# Designing a minibinder against a DUF6475 domain-containing protein

The target is a DUF6475 domain-containing protein from Gammaproteobacteria.

Target sequence: MNTNDLEAFDSLWAQAYEIYGKRMEPRVVYMVFQSLIAFSLADIERAISRHVTNPDTGQYPPKPADIVRLLQGSSQSASGEAWAKVDRAIRCVGNYRSVVFDDPKIHAAIERLGGWQKISMTEEKEYPFLRNNFQKLYQGFTFQPPESFPRKLIGTCEHENSQHEGFNRGRPQDEPVMIGNPEKARMVYQGGGDMGVARIQQHGTKEFLELAVDSAAKRIGGVH

Starting binder: MSLKELYEELEDPILDAQDKIQKEKRKLMKMIENGEDPEEAKKELRILNEISQILFKVYRKLRRLFKELEGDEDEFYFYVEGDEEEE

Co-folded model of the target and the binder:
Amino acid sequence: MNTNDLEAFDSLWAQAYEIYGKRMEPRVVYMVFQSLIAFSLADIERAISRHVTNPDTGQYPPKPADIVRLLQGSSQSASGEAWAKVDRAIRCVGNYRSVVFDDPKIHAAIERLGGWQKISMTEEKEYPFLRNNFQKLYQGFTFQPPESFPRKLIGTCEHENSQHEGFNRGRPQDEPVMIGNPEKARMVYQGGGDMGVARIQQHGTKEFLELAVDSAAKRIGGVH
Amino acid sequence: MSLKELYEELEDPILDAQDKIQKEKRKLMKMIENGEDPEEAKKELRILNEISQILFKVYRKLRRLFKELEGDEDEFYFYVEGDEEEE
């Protein structure tokens, strides 16, 4: 959320508490808003709905910690689903073909891990670390969306053809494999940058995520 | 055995074959990096890439046929622009 969401959040939180016949002091609501600032208003609304309809927790008004737990659980589930797509693509497509996923966070995470060619050739004993590092990066991007991402993830076929300038350009092997929802994958391909070949640009929030990647990369530095 | 069950059982052998190909490709790529018979290793790598693409096309067609049996329930779509007409 941002400062423009405060009025909408206050209304949403007050409605949730009215279900229980309770009212939270406005200064305390502002503290709750700040504690949940990292999450989108839509995600908070869904978490509140899950809390109030849950037979085990719905007897009590949602505390900020209840919302954080639900949102972190949803983020873990989403990162697992994203990894399942990446894992299947590694096994089905491999490193040869370029790929485009239906989620820009997948593209950003893979680039942080060294790109499609590197991660798709990860050895069996390093694979669990790749999975864990991907899921952590993806979760980070769920809370702070990437400012930039590559439009496609370059495979060895396209990489080698780019070294020979114009040779084999436009061959079927050069066309990326779209993975997941076709419309969303096209949106990623259209909205992404050409960073798959270029250096990664630096941004403030991106620097923080890069520190997290560096910590993770030290654990898997022998993937090559 | 139902046709659905057969299609589900066909996926694992294709993925297992791809895993074996990927393992051999890693070995060949190391040989190229180390200068160990690099021209022969590059030739073998090209052949493995062609075989892997054949297996991917088979897998993709299998998923398309499975989708026809189950309706539109496949969350792992593999699509290439302009390939819809290939047999």
């Amino acid at each position: 959320m941002n400062t423009n969401d405060l009025e909408a959040f206050d209304s949403l939180w007050a409605q949730a508490y009215e279900i229980y016949g309770k009212r939270m002091e406005p200064r305390v609501v502002y503290m709750v808003f700040q504690s949940l600032i990292a999450f989108s208003l839509a995600d908070i609304e869904r978490a509140i709905s899950r809390h109030v309809t849950n037979p085990d927790t719905g007897q009590y008004p949602p505390k900020p910690a209840d919302i954080v737990r639900l949102l972190q659980g949803s983020s873990q589930s989403a990162s697992g689903e994203a990894w399942a797509k990446v894992d299947r693509a590694i096994r089905c497509v491999g490193n040869y073909r370029s790929v485009v996923f239906d989620d820009p966070k997948i593209h950003a995470a893979i680039e942080r891990l060294g790109g499609w060619q590197k991660i798709s050739m990860t050895e069996e004993k390093e694979y669990p670390f790749l999975r864990n590092n991907f899921q952590k990066l993806y979760q980070g991007f769920t809370f702070q969306p990437p400012e930039s991402f590559p439009r496609k993830l370059i495979g060895t076929c396209e990489h080698e053809n780019s070294q020979h300038e114009g040779f084999n350009r436009g061959r079927p092997q050069d066309e990326p494999v779209m993975i997941g929802n076709p419309e969303k994958a096209r949106m990623v391909y259209q909205g992404g940058g050409d960073m798959g070949v270029a250096r990664i640009q630096q941004h403030g929030t991106k620097e923080f995520l890069e520190l997290a990647v560096d910590s993770a990369a030290k654990r898997i530095g022998g993937v090559h | 055995m139902s046709l659905k069950e057969l299609y589900e059982e066909l996926e694992d052998p294709i993925l297992d074959a791809q895993d074996k190909i990927q393992k051999e490709k890693r070995k060949l790529m190391k040989m190229i990096e180390n200068g160990e018979d690099p021209e022969e290793a590059k030739k073998e790598l090209r052949i493995l890439n062609e075989i892997s693409q054949i297996l991917f096309k088979v897998y993709r067609k299998l998923r398309r046929l499975f989708k026809e049996l189950e309706g539109d329930e496949d969350e792992f779509y593999f699509y290439v622009e302009g390939d819809e007409e290939e047999e």

All structures and binding outcomes here are computed predictions, not measurements.

## Trial 1: Q53->D/K57->M

Predicted affinity increases with Q53->D/K57->M, relative to the starting design. In the binder's second helix, Q53 lies against target Y96 and R97. Aspartate keeps the Y96 contact and forms a salt bridge with R97, while M57 only grazes that arginine. The charge pairing is the likelier cause, though neither mutation is tried alone. This variant becomes the baseline.

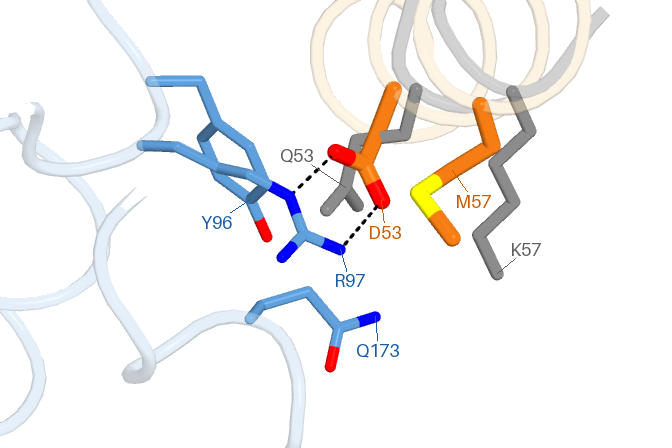
Q53->D/K57->M near target Y96, R97 and Q173, with old side chains gray, new ones orange and target residues blue. Only one of the repeated predictions is pictured each time, with dashes for its possible hydrogen bonds; the text counts only contacts that most of the models share.

## Trial 2: L15->N/Q22->W

The L15->N/Q22->W variant is predicted to bind far worse than the baseline. Both positions are in the binder's first helix. L15 rests on target R91, a contact the small, polar asparagine loses. W22 retains the glutamine's contacts with target S120 and M121, so suspicion falls more on position 15. The baseline stays.

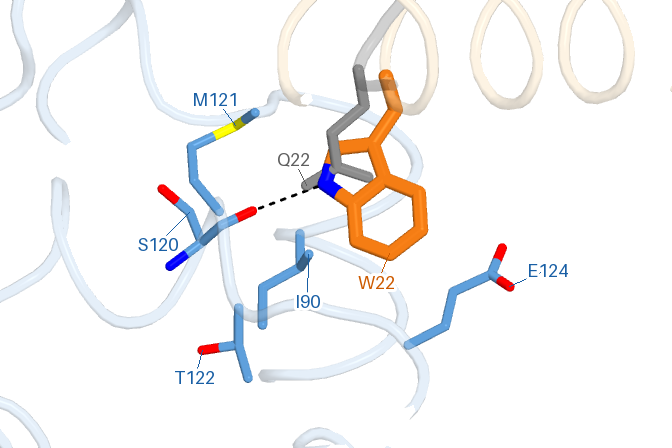
Q22->W beside target I90, S120, M121, T122 and E124.

## Trial 3: F56->L/Y79->R

F56->L/Y79->R appears to impair modelled binding severely and is dropped. The ring of F56, in the second helix, covers target C92, V93, R97 and V177, but leucine reaches only C92 and V93. In the binder's C-terminal loop, R79 keeps the backbone hydrogen bond to target M178 but loses tyrosine's packing on P182. Reduced nonpolar contact at either site could explain the result.

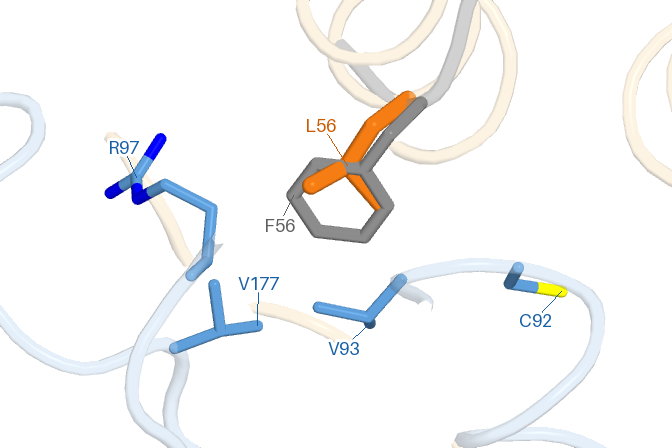
F56->L among target C92, V93, R97 and V177.

## Trial 4: Q18->D/S52->F

In the Q18->D/S52->F variant, predicted recognition of the target is much poorer, so it is discarded. Q18, in the first helix, hydrogen-bonds to the backbone of target C92, and S52, in the second, just brushes target V93. The variant cannot be placed reliably on the target, so its contacts are unknown. Losing the hydrogen bond and crowding the interface with a ring are both possible causes.

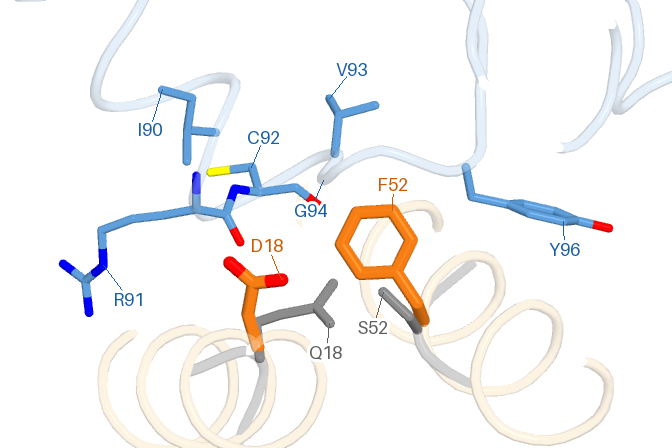
Q18->D/S52->F laid onto the baseline's pose, near target I90, R91, C92, V93, G94 and Y96.

## Trial 5: Q18->E/Y79->I

If Q18->E/Y79->I is tested, it is expected to come out far behind the baseline, which stays. Glutamate has glutamine's shape but no amide to donate a hydrogen bond, and the link to target C92 disappears. Neighbouring binder residues L15 and D19 also let go of target R91. I79 preserves the contacts with target M178 and P182, which points toward position 18.

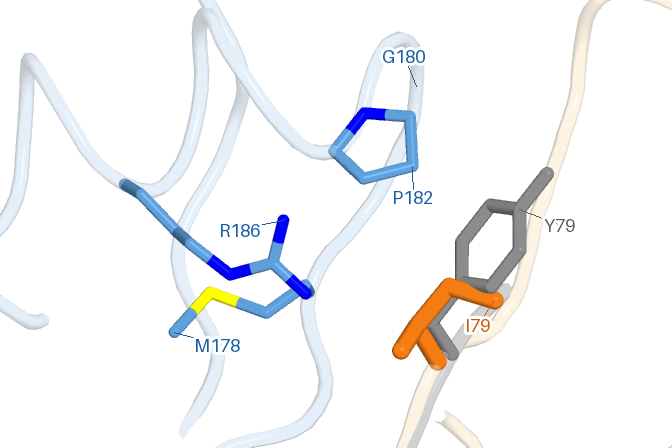
Y79->I near target M178, G180, P182 and R186.

## Trial 6: D53->Q/F76->M

With D53->Q/F76->M, the binder is predicted to grip the target less well. Restoring glutamine trades the salt bridge with target R97 for a neutral hydrogen bond and gives up the packing on Y96. In the loop, F76 lies across target A84, K85 and R88, whereas methionine misses A84. Either loss could matter, and neither mutation is kept.

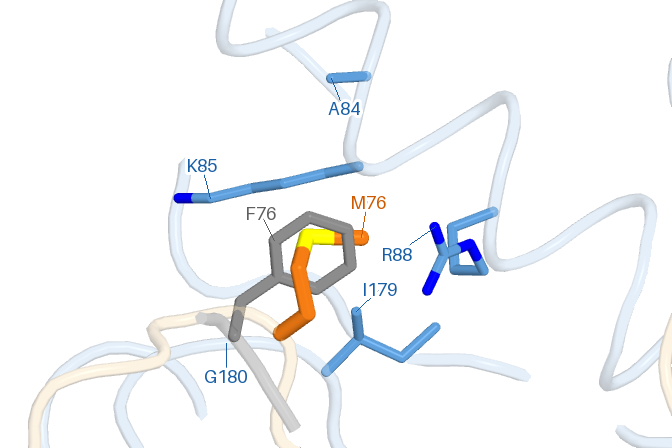
F76->M near target A84, K85, R88, I179 and G180.

## Trial 7: E11->Q/F56->L

Computed affinity decreases following E11->Q/F56->L, leaving the baseline unchanged. E11, in the first helix, has no stable target contact, and glutamine only skims target R88. L56 now holds just target V93. Leucine again covers less than phenylalanine, suggesting that this patch needs the broad ring.

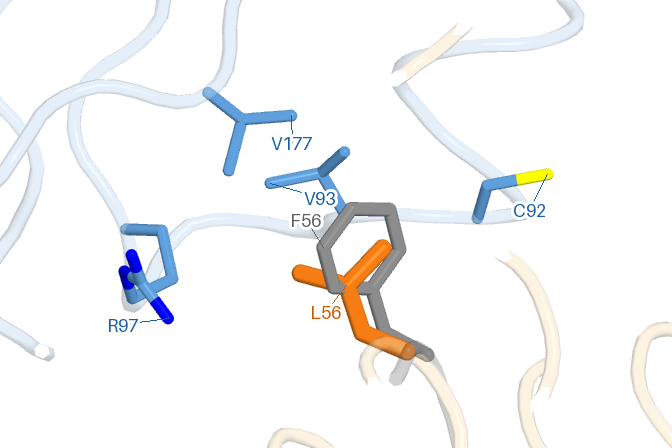
F56->L beside target C92, V93, R97 and V177.

## Trial 8: Q18->G/F76->L

The Q18->G/F76->L variant binds worse in the prediction and is set aside. Glycine has no side chain to bond with target C92, and it generally destabilizes helices. L76, like methionine before it, keeps target K85 and R88 but loses A84.

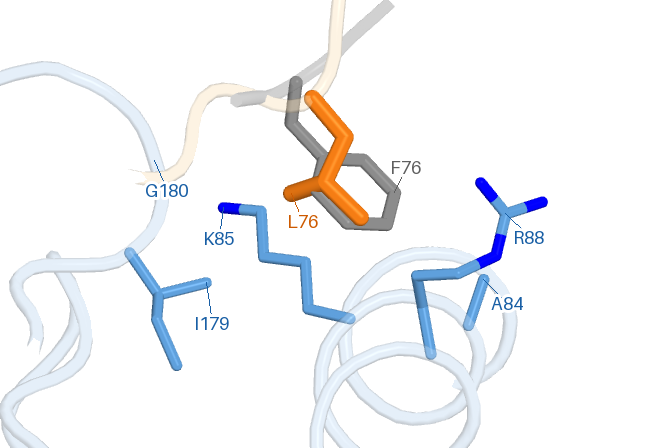
F76->L near target A84, K85, R88, I179 and G180.

## Trial 9: E50->M/Y59->L

E50->M/Y59->L appears to weaken predicted binding, so the baseline holds. Both mutations remove polar contacts from the second helix. E50 forms a salt bridge with target R171 and a hydrogen bond with Y96, while methionine makes no lasting contact. L59 still touches target C92 but cannot replace tyrosine's hydrogen bond to R88.

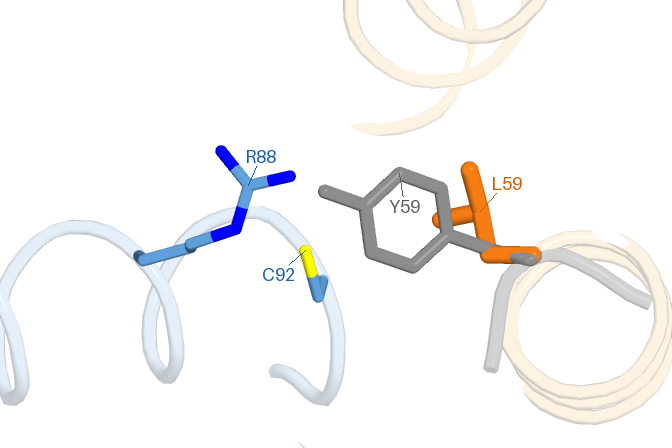
Y59->L beside target R88 and C92.

## Trial 10: K25->R/R26->Q

In the K25->R/R26->Q variant, modelled recognition is about the same. In the first helix, R25 gives up lysine's hydrogen bond to target N95 and its close packing on M121. Q26 keeps the contacts with target M121, T122 and E123 and adds a hydrogen bond to the M121 backbone. The changes may offset each other, or both sites may be tolerant. The baseline is retained.

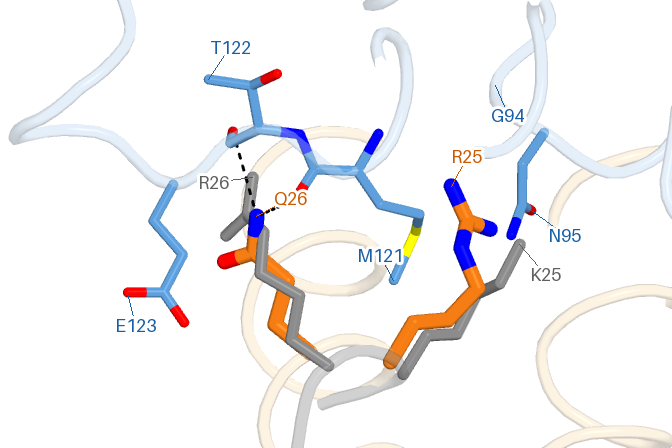
K25->R/R26->Q near target G94, N95, M121, T122 and E123.

## Trial 11: L15->Y/D53->S

L15->Y/D53->S should finish far behind the baseline, according to the model, and is not adopted. Y15 packs on target R91 and C92 and hydrogen-bonds to R88, but binder D19 loses its salt bridge with R91. Uncharged S53 gives up both the salt bridge with target R97 and the Y96 contact. The lost charge pairs may outweigh whatever tyrosine adds.

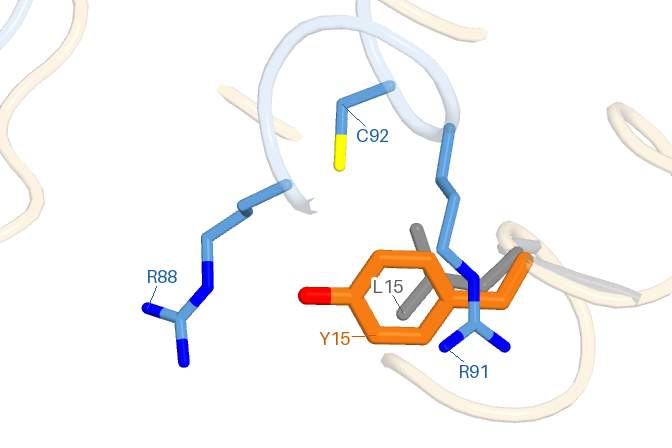
L15->Y near target R88, R91 and C92, with the old binder laid onto the new pose.

## Trial 12: E50->R/D53->Q

With E50->R/D53->Q, the predicted grip is weaker, and the baseline stays. R50 loses the contacts with target Y96 and R171, while Q53 again replaces the R97 salt bridge with a hydrogen bond. This arginine-bearing part of the target seems to prefer acidic partners.

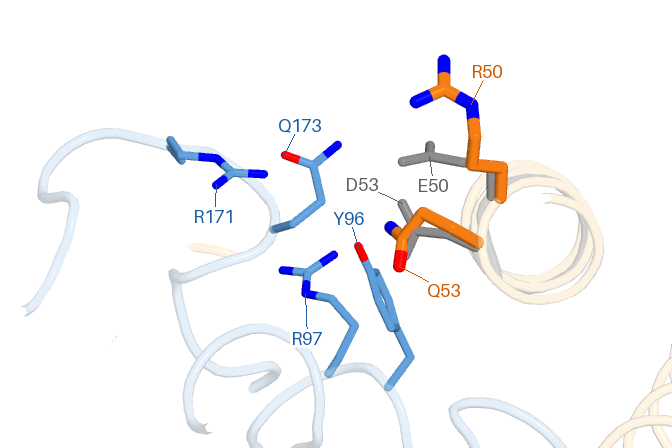
E50->R/D53->Q near target Y96, R97, R171 and Q173.

## Trial 13: L15->Y/Y79->V

Expected affinity falls with L15->Y/Y79->V, so neither is carried forward. V79 keeps the contacts with target M178 and P182. Y15 again reaches target R88, R91 and C92, and binder D19 again loses R91. The repeat suggests that the bulky ring disturbs that salt bridge, though valine's share is unknown.

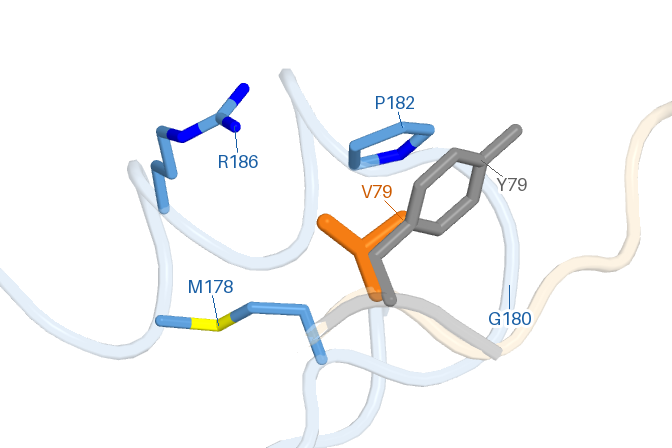
Y79->V near target M178, G180, P182 and R186.

## Trial 14: Q18->M/Y77->F

The Q18->M/Y77->F variant is computed to bind worse and is dropped. M18 touches target C92 without the hydrogen bond, and binder F56 loses its own contact with C92. In the loop, F77 keeps tyrosine's backbone hydrogen bond to target G180, making position 18 the likelier cause.

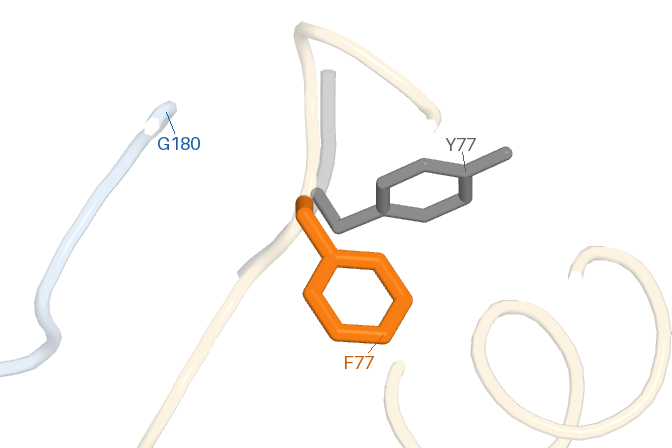
Y77->F beside target G180.

## Trial 15: Q22->R/E81->P

Q22->R/E81->P appears to improve predicted binding. R22 gives up a hydrogen bond to the backbone of target S120, but its long side chain packs on I90 as well as M121. Binder L15 also gains contact with target R88 and C92. In the loop, E81 sits against target E175, a like charge, and proline keeps the contact without the repulsion. Either mutation may be responsible, and the pair joins the baseline.

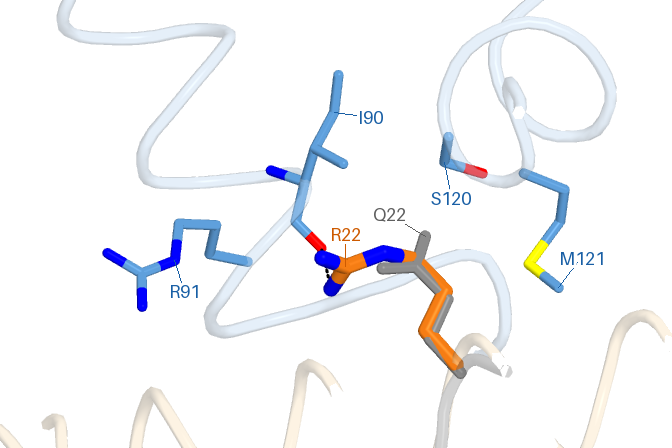
Q22->R near target I90, R91, S120 and M121.

## Trial 16: K25->E/E50->Y

If K25->E/E50->Y is tested, the model expects it to trail the new baseline. E25 stays on target M121 but loses the hydrogen bond to N95, and Y50 loses the salt bridge with target R171. Since the N95 bond also vanishes in trial 10 at no net cost, position 50 is the stronger suspect. The baseline stands.

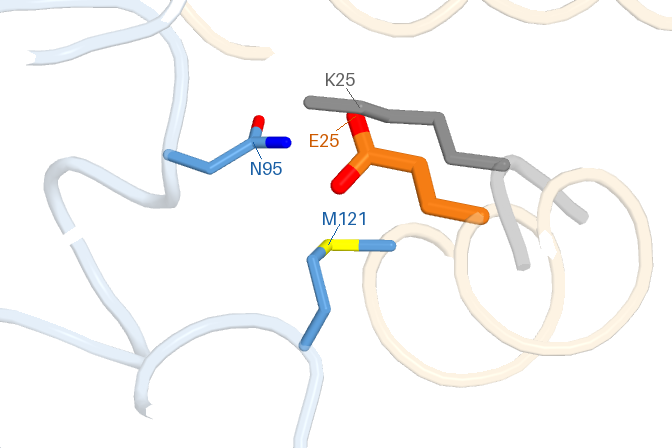
K25->E beside target N95 and M121.

## What this target wants from a binder

The best design comes from trial 15 and carries Q22->R/Q53->D/K57->M/E81->P. It is predicted to bind far better than the start, with a confidently modelled interface.

Final binder: MSLKELYEELEDPILDAQDKIRKEKRKLMKMIENGEDPEEAKKELRILNEISDILFMVYRKLRRLFKELEGDEDEFYFYVPGDEEEE

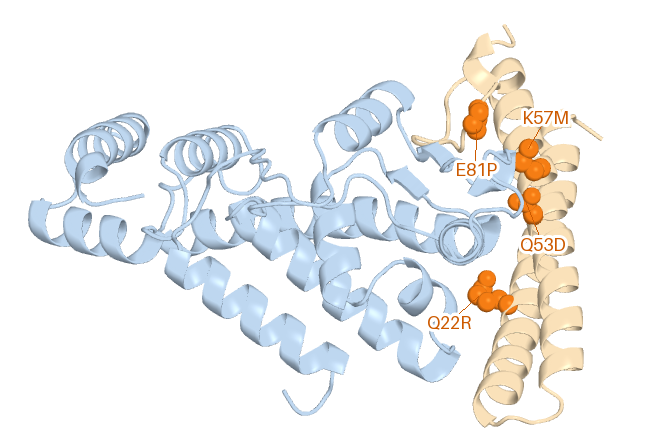
The final complex, with the target pale blue, the binder pale orange and side chains that differ from the start as orange spheres.

Because mutations come in pairs, preferences at single positions are inferences. The predictions favor acids facing the target's arginines: binder D53 at R97 and E50 at R171. Binder E11, D16, D19 and E84 make similar pairs with target R88, R91 and R186.

Around target C92, they favor leucine at binder position 15, glutamine at 18 for its hydrogen bond, and aromatic rings at 56 and 59. Binder R22 suits target I90 and M121, while positions 25 and 26 allow some variation.

In the binder's loop, Y77 and Y79 pair through their backbones with target G180 and M178, although every variant replacing them scores behind its baseline. F76 lies on target K85 and R88, and the never-mutated F78 contacts a patch including target A89, V93, V177 and I179. Neutral P81 suits target E175.

The predictions argue against shrinking the interface aromatics, replacing Q18, removing the acids at 50 and 53, or adding bulk at 15 that costs a neighbouring salt bridge.